Side-chain replacements in a minibinder against a TIGR00269 family protein

The target was a TIGR00269 family protein from unclassified Candidatus Micrarchaeota, possibly a single domain of it, and the binder was a 65-residue minibinder. Every structure, and every verdict on whether a change helped binding, came from computation rather than measurement.

Target sequence: MKTMVECIRCGKEAVVELRYCKEDLCQYCFKELFEKRVWKANKDFSLVTRGDRIVVGVSGGKDSSALLFVLHKMAKKIGDVEIIPVLVNEGIEGYRNKAIEKARELCEKLGYELNIVSYKETVGFSMDEVMKVRGPNGHKSCTYCGVFRKNGLNQAALDFKANKLAIGHNADDTSQTFLMNLLRNETHRITKFGSQTSEEEGLVKRIKPLIYCLEKECAWYCEAAELPYYLGECPYANESFRGESKEFLNELEEKYPGVKFNLLHSFLSIQEELKKNPVEEKPFLKCASCGNPCAGVKCKKCEFVEELTSKKNASKS

Starting design: GFPFLSEAMLFVFLFFLMWLARKTGDDEMLERLRKMEREGTYRNQRRFMRVAREFHRELRRARRR

Computed backbone of the complex, before any changes:
């Protein structure tokens, strides 16, 4: 008979194996470990403080579900912290409705009202429409989606007068982003990634409470805490090199447990080094079309909307 | 350019590029990267990042088709 693997901390039946630290844990000790990592990120980066009004980006997926729940618990413990869940609906048929159902279920469980902002209402296109209109010379799906989601979340945070915007980026996301920044030779993006960003006029400060948590640990946490989430995959996900970096890092982590955390710590060290010798930052300008902060005459959101509108009108001819 | 990367980070990034070359069937780039590993020339960060940018441009062109 195969013997039960015991939780190293309490002796109950282990349900997860953390190979990077050689611990087998039961669901209760694992939940505690996960939450302690969130508190460590909070301590290291001063993420949540009394008086905060935080918009939380929810998607119905595992990361955003774990994010909302840990922030809910933190807000209750800290006191005088307001949590406002917001979902940006990109309008992907068959995918987003199921994710919205799970996000609503979670919000109801925690006593929040889910606020929904749609791409269609804010930029005039759903992602399904973007993909039909963009043509062969258009950008990849993740480029449009990333710009529109960032715009929608930031605007919602401004509308709610939030001083912080929480997003469910995890250690895997950070490691993948680091490799992509290296591949693209994009030094400036390193200073923008981390547990929080600098405050800029018209941009709400973003916080990343899950930065010390692995992607699969977010899924295990949702299961251990009995949180609803949607497991489905975005039908457009296969268009980016992020999929390759994710696959590579998963394979590398299997051979060398802890490598994702090593990459994360290296990224944070490089980020600190870059902050000691900051490049000259140009002041943000205001977009001539919408008034949002941008680096040039027109923000990427407005550039993309103009591109897509022009392509849509030409196809009617 | 990128700040000074540790030898360990350059090695992980080299393995990532070799993995990509293998996955996409780019035997010529894979051999170039293997040569850089054997000779240790990936430690010359400026030269290594130049090769990485060249490969990235090739990958983008292949994906647009």
């Amino acid at each position: 008979m195969k013997t039960m693997v015991e939780c190293i901390r309490c002796g109950k039946e282990a349900v997860v194996e953390l190979r990077y630290c050689k611990e087998d844990l039961c669901q209760y000790c694992f939940k505690e470990l996960f939450e302690k990592r969130v508190w460590k990120a909070n301590k290291d980066f001063s993420l949540v403080t009394r008086g905060d009004r935080i918009v939380v980006g929810v998607s119905g997926g595992k990361d955003s579900s774990a994010l909302l729940f840990v922030l809910h618990k933190m807000a209750k413990k800290i006191g005088d912290v307001e949590i406002i869940p917001v979902l940006v609906n990109e309008g992907i048929e068959g995918y987003r409705n199921k994710a919205i159902e799970k996000a609503r279920e979670l919000c109801e469980k925690l006593g929040y009202e889910l606020n929904i902002v749609s791409y269609k209402e804010t930029v005039g296109f759903s992602m399904d429409e973007v993909m039909k209109v963009r043509g062969p010379n258009g950008h990849k799906s993740c480029t449009y989606c990333g710009v529109f989601r960032k715009n929608g979340l930031n605007q919602a945070a401004l509308d709610f007068k939030a001083n912080k915007l929480a997003i469910g980026h995890n250690a895997d996301d950070t490691s993948q982003t680091f490799l992509m920044n290296l591949l693209r030779n994009e030094t400036h993006r390193i200073t923008k990634f981390g547990s929080q960003t600098s405050e800029e006029e018209g941009l709400v400060k973003r916080i990343k409470p899950l930065i010390y948590c692995l992607e699969k640990e977010c899924a295990w946490y949702c299961e251990a805490a009995e949180l609803p989430y949607y497991l489905g995959e975005c039908p457009y996900a296969n268009e980016s090199f992020r999929g390759e970096s994710k696959e590579f890092l998963n394979e590398l982590e299997e051979k060398y447990p802890g490598v994702k955390f090593n990459l994360l710590h290296s990224f944070l060290s490089i980020q600190e080094e870059l902050k000691k010798n900051p490049v000259e930052e140009k002041p943000f300008l205001k977009c001539a079309s919408c008034g949002n902060p941008c680096a040039g005459v027109k923000c990427k959101k407005c550039e993309f909307v103009e591109e897509l509108t022009s392509k849509k009108n030409a196809s009617k001819s | 350019g990128f700040p000074f990367l540790s030898e360990a980070m350059l090695f992980v990034f080299l393995f990532f590029l070799m993995w990509l070359a293998r996955k996409t069937g780019d035997d010529e780039m894979l051999e170039r990267l293997r040569k850089m590993e054997r000779e240790g020339t990936y430690r010359n960060q400026r030269r290594f990042m130049r090769v990485a940018r060249e490969f990235h441009r090739e990958l983008r062109r292949a994906r647009r088709r």

Below, residues numbered up to 65 are the binder's, and higher numbers are the target's. In the starting design, helix 1 laid M9, V12, F13, F15 and F16 across a hydrophobic target surface that included F178, L179, L182, L183, F248 and L263. Farther along, W19, L20 and K23 met an acidic patch formed by E244, E247 and E251. In the N-terminal loop, F2 rested among target residues from N181 to I190, and P3 lay against I270 and L274. Helix 3 added contacts through R53, H56, L59 and R63.

Trial 1. With A to I at position 52 and R to E at position 53 in place, predicted binding was weaker than for the starting design. I52 reached target L183, and E53 hydrogen-bonded to N185, where arginine had simply rested. These contacts did not explain the decline, and both replacements were dropped.

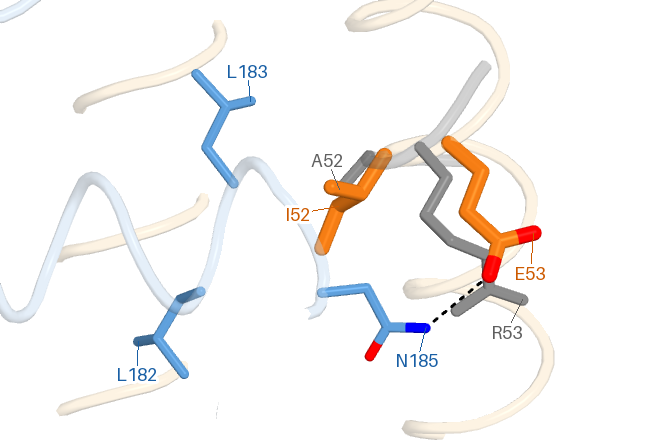
A to I at position 52 and R to E at position 53 near L182, L183 and N185, with old side chains gray, new ones orange and target residues blue. Each close-up shows one of several predicted models, with close polar atoms joined by dashes; the description keeps to bonds found in a majority of the models.

Trial 2. With F to Q at position 15 and F to L at position 16, modelled binding came out weaker than for the starting design. Q15 still lay against target F248, while L16 kept L179 and F248 but lost S245. Removing both rings probably left this hydrophobic surface less well covered. Neither replacement was kept.

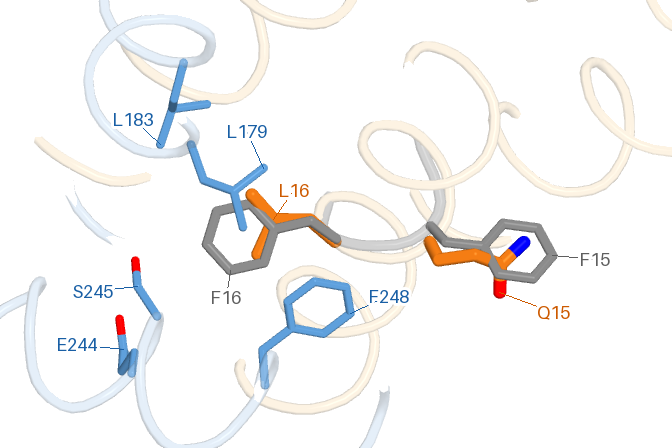
F to Q at position 15 and F to L at position 16, near target L179, S245 and F248.

Trial 3. Changing F to W at position 2 and F to W at position 11 improved predicted binding over the starting design. W2 kept the phenylalanine's neighbours and added a hydrogen bond to target N185, which a phenyl ring cannot supply. W11 reached L252 and Y256, whereas F11 had no steady partner. Either larger ring could have been responsible, and this became the best design so far.

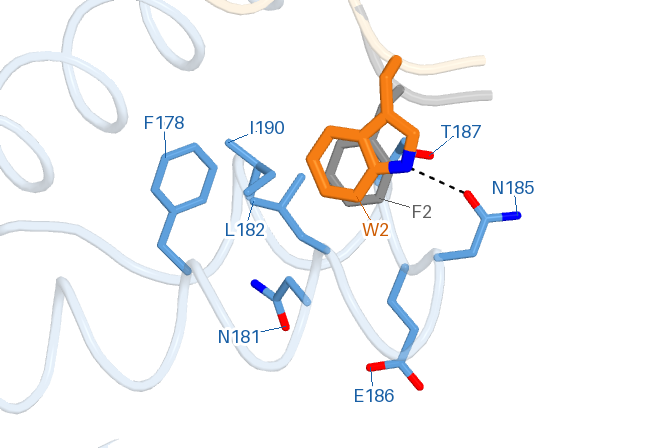
F to W at position 2, among target N181, L182, N185, E186, T187 and I190.

Trial 4. The replacements were P to N at position 3 and L to A at position 17. Predicted affinity worsened greatly, and both were discarded. N3 gave up proline's contacts with target I270 and L274, while W2 lost N181, L182 and its hydrogen bond. L17 had only grazed L183, so a loop unsettled by losing its rigid proline seemed the likelier cause.

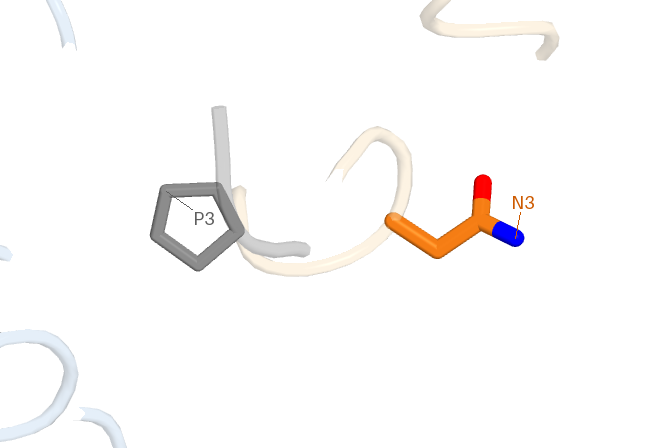
P to N at position 3, with the old binder laid onto the new pose.

Trial 5. With F to I at position 13 and L to H at position 59 in place, computed binding was about the same as for the best design so far, which was retained. I13 only brushed target L182 and L183, where phenylalanine had sat firmly. H59 traded F241 for a hydrogen bond to E244, so gains and losses may have cancelled.

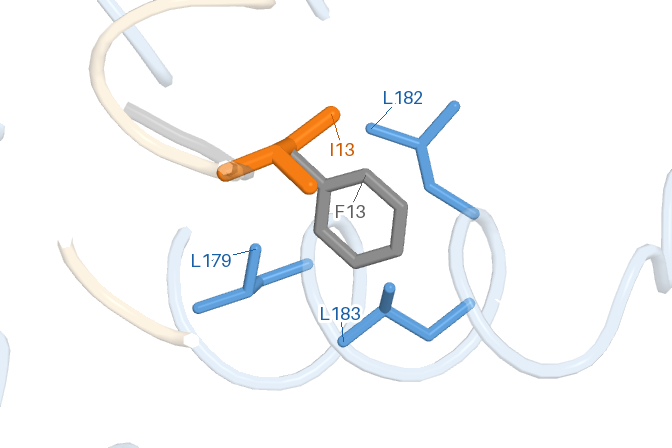
F to I at position 13, beside target L179, L182 and L183.

Trial 6. With P to L at position 3 and M to Y at position 9, predicted binding came out far weaker than for the best design so far. Y9 hydrogen-bonded to the target backbone at L263 and F267, but L3 lost L274, and W2 again lost N181, L182 and its bond to N185. Disturbing the loop may have outweighed the new bonds. The pair was dropped.

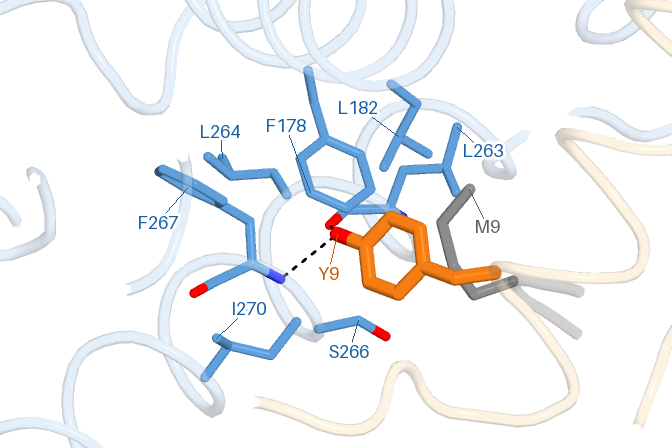
M to Y at position 9, near target F178, L263, S266, F267 and I270.

Trial 7. Changing G to S at position 1 and W to Y at position 19 did essentially nothing to predicted binding, and the best design so far stood. Serine, like glycine, merely skimmed target T187. Y19 stayed against E244 and F248 and hydrogen-bonded to E247 instead of E251, suggesting that a smaller aromatic ring sufficed.

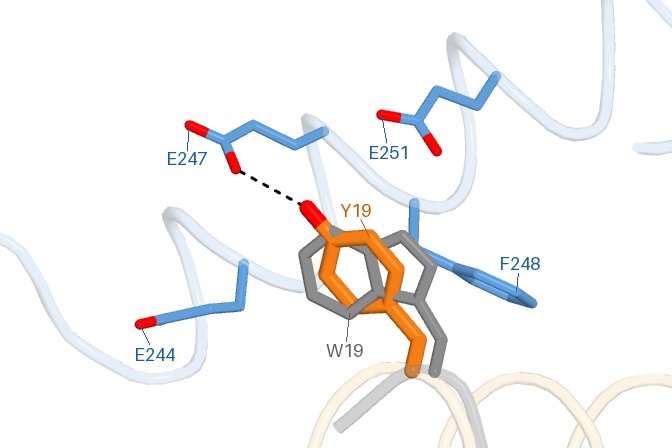
W to Y at position 19, near target E244, E247, F248 and E251.

Trial 8. The replacements were F to E at position 13 and F to Y at position 16. Computed affinity worsened sharply, and neither was kept. The binder could not be placed reliably, so its new contacts were unknown. One plausible cost was burying a charge against target L182 and L183, where F13 had sat.

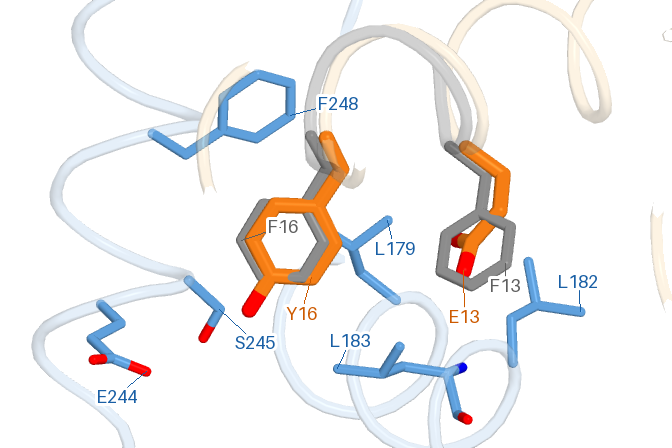
F to E at position 13 and F to Y at position 16, with target L179, L182, L183 and F248.

Trial 9. With W to L at position 2 and V to W at position 12 in place, modelled binding was far weaker than for the best design so far. Of tryptophan's target partners, L2 kept only T187. W12 added V259, but its neighbour W11 lost L252 and Y256. An underfilled site at position 2, crowding at position 12, or both could account for this. Both were discarded.

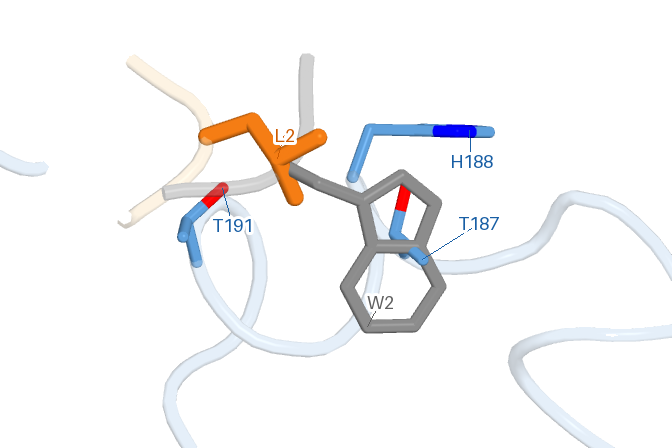
W to L at position 2 near target T187, H188 and T191, with the old binder laid onto the new pose.

Trial 10. With F to Y at position 16 and W to R at position 19, predicted binding came out far weaker, and the best design so far stood. Y16 kept the phenylalanine's contacts, and R19 formed salt bridges with target E244, E247 and E251, although R63 lost its bridge to E244. The contacts alone did not explain the fall. Burying a hydroxyl may have been costly, and exposed salt bridges often add little because water competes for the charges.

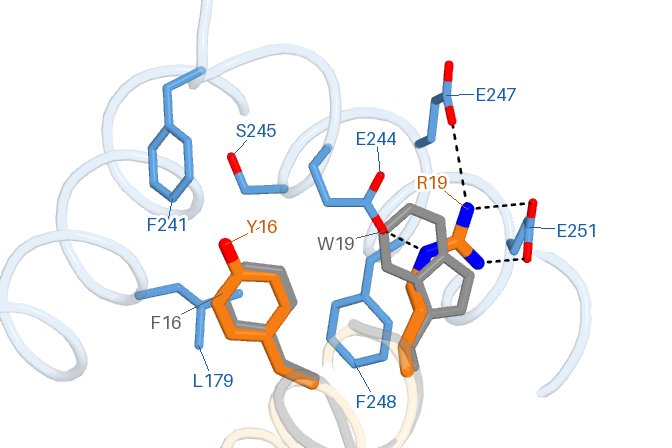
F to Y at position 16 and W to R at position 19, near target L179, E244, E247, F248 and E251.

Trial 11. Changing W to Y at position 11 and F to L at position 16 greatly reduced predicted binding relative to the best design so far. Y11 no longer held target L252 and Y256, and L16 again lost S245. Both side chains were probably too small for their sites, and neither was carried forward.

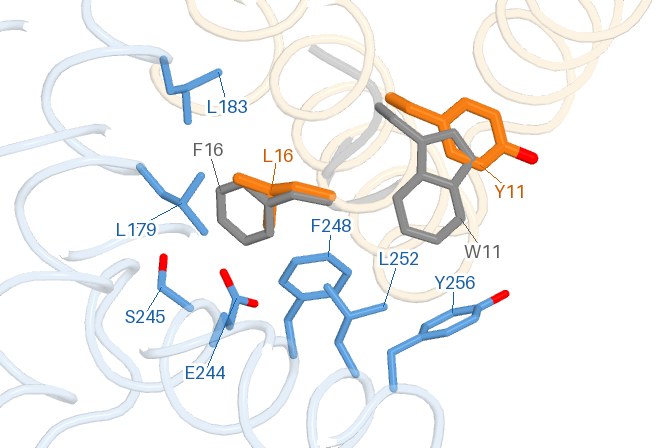
W to Y at position 11 and F to L at position 16, near target S245, F248, L252 and Y256.

Trial 12. The replacements were P to W at position 3 and M to I at position 9. Modelled affinity worsened, so both were dropped. W3 exchanged target I270 for T187, while I9 lost L182 and L263 and picked up S266. Tryptophan lacks proline's backbone constraint, and branched isoleucine may have fitted less well than flexible methionine.

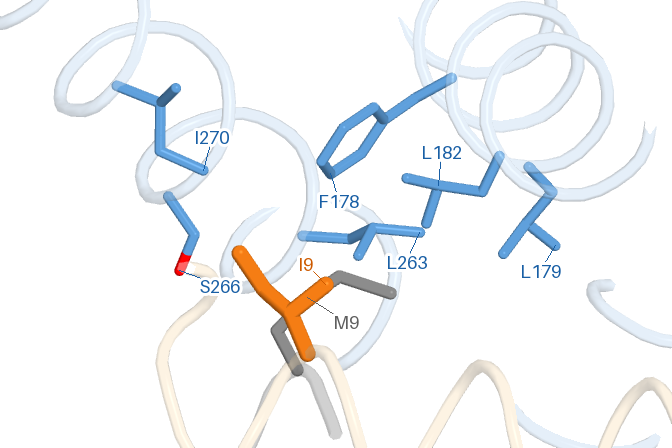
M to I at position 9, near target F178, L182, L263 and S266.

Trial 13. With F to R at position 15 and W to F at position 19 in place, predicted binding was stronger than for the best design so far, and both were carried forward. R15 still lay against target F248, though near the like charge of K255. F19 kept E244, E247 and F248 but lost the hydrogen bond to E251. Neither change obviously explained the gain, although a new contact between V12 and F248 hinted at a closer fit.

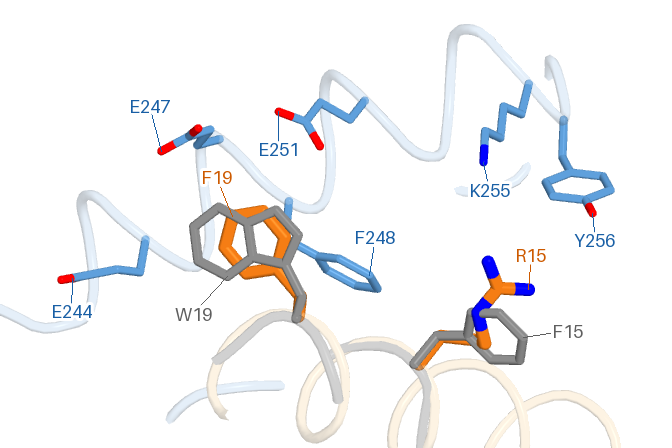
F to R at position 15 and W to F at position 19, near target E247, F248, E251 and K255.

Trial 14. With V to A at position 12 and F to L at position 13, computed binding came out weaker than for the best design so far. A12 kept target L263 but lost F248, L252 and V259, while L13 left L182 and L183 and only grazed L179. The smaller side chains probably left gaps in the hydrophobic centre, and they were not kept.

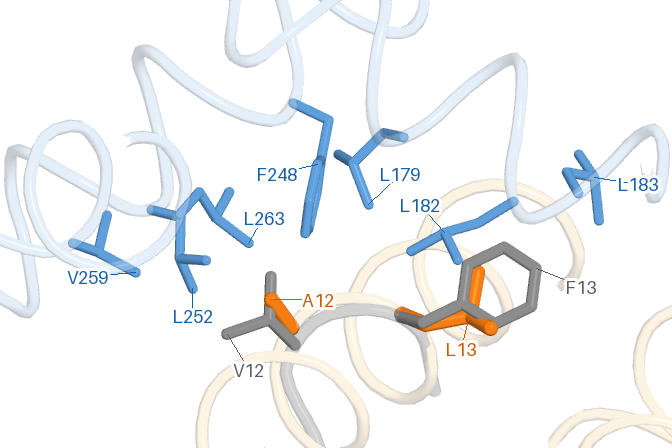
V to A at position 12 and F to L at position 13, near target L182, L183, F248, L252 and L263.

Trial 15. Changing A to E at position 8 and V to I at position 12 left predicted binding essentially unchanged, so the best design so far stood. E8 hydrogen-bonded to target N262, whereas alanine had no lasting contact. I12 kept L252 and V259 but lost F248 and L263, perhaps offsetting that bond.

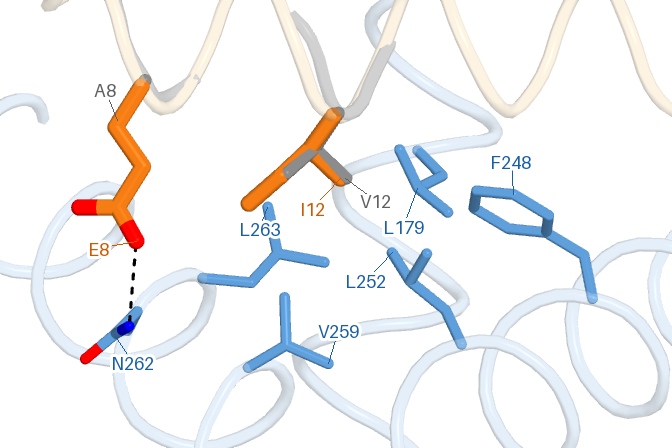
A to E at position 8 and V to I at position 12, near target L252, V259, N262 and L263.

Trial 16. The replacements were F to P at position 4 and F to L at position 48. Predicted affinity was maintained, and neither was adopted. Neither position touched the target steadily before or after, which likely explained the tolerance despite some shifted contacts elsewhere.

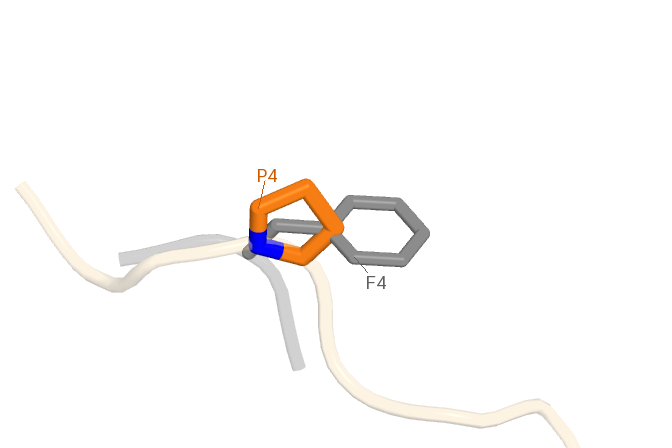
F to P at position 4, with no target residue close enough to draw.

Trial 17. With M to E at position 49 and R to S at position 63 in place, modelled binding was about the same as for the best design so far, which was retained. Position 49 went from brushing target L182 to brushing N185. S63 lost F241 and the salt bridge with E244, but also removed a positive charge near K140, which may have compensated.

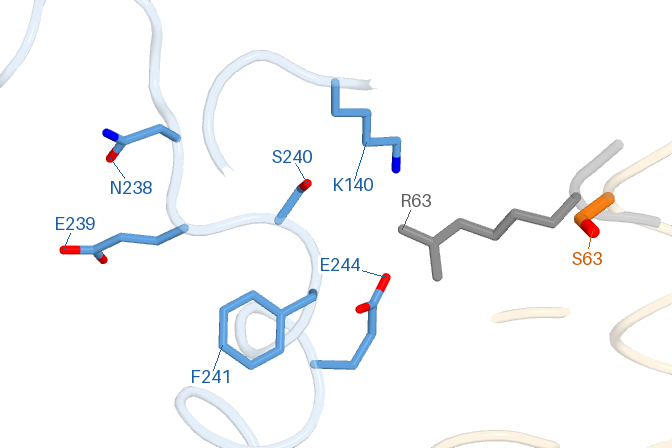
R to S at position 63, near target K140, F241 and E244.

The best design overall came from trial 13. It carried F to W at positions 2 and 11, F to R at position 15 and W to F at position 19. It was predicted to bind far better than the starting design, with a confidently modelled interface.

Final design: GWPFLSEAMLWVFLRFLMFLARKTGDDEMLERLRKMEREGTYRNQRRFMRVAREFHRELRRARRR

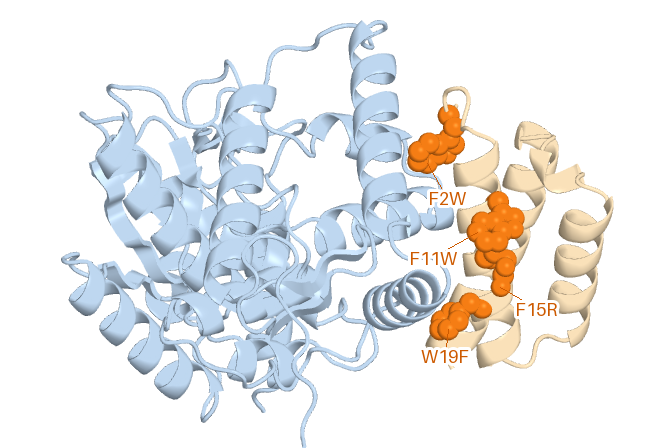
The whole final complex, with the target pale blue, the binder pale orange and side chains that differ from the start as orange spheres.

For this target, the predictions favored a hydrophobic helix face flanked by large rings. In the loop, they favored tryptophan at position 2, bonded to target N185, and proline at position 3 against I270 and L274. On helix 1, they favored methionine at 9, tryptophan at 11 against Y256, valine or isoleucine at 12, and phenylalanine at 13 and 16, though isoleucine was tolerated at 13. Around target F248, arginine at 15 combined with phenylalanine at 19 did best. Binder positions 1, 4, 8, 48, 49, 59 and 63 accepted the replacements tried.

The predictions argued against replacing P3 or F16, shrinking positions 2, 11 or 12, putting a bulky ring at 12, or placing a charge at 13 or 19. Because replacements came in pairs, each of these preferences remained an inference. Extra hydrogen bonds and salt bridges were no reliable guide to predicted affinity, and the favored designs kept the loop seated and the hydrophobic surface covered.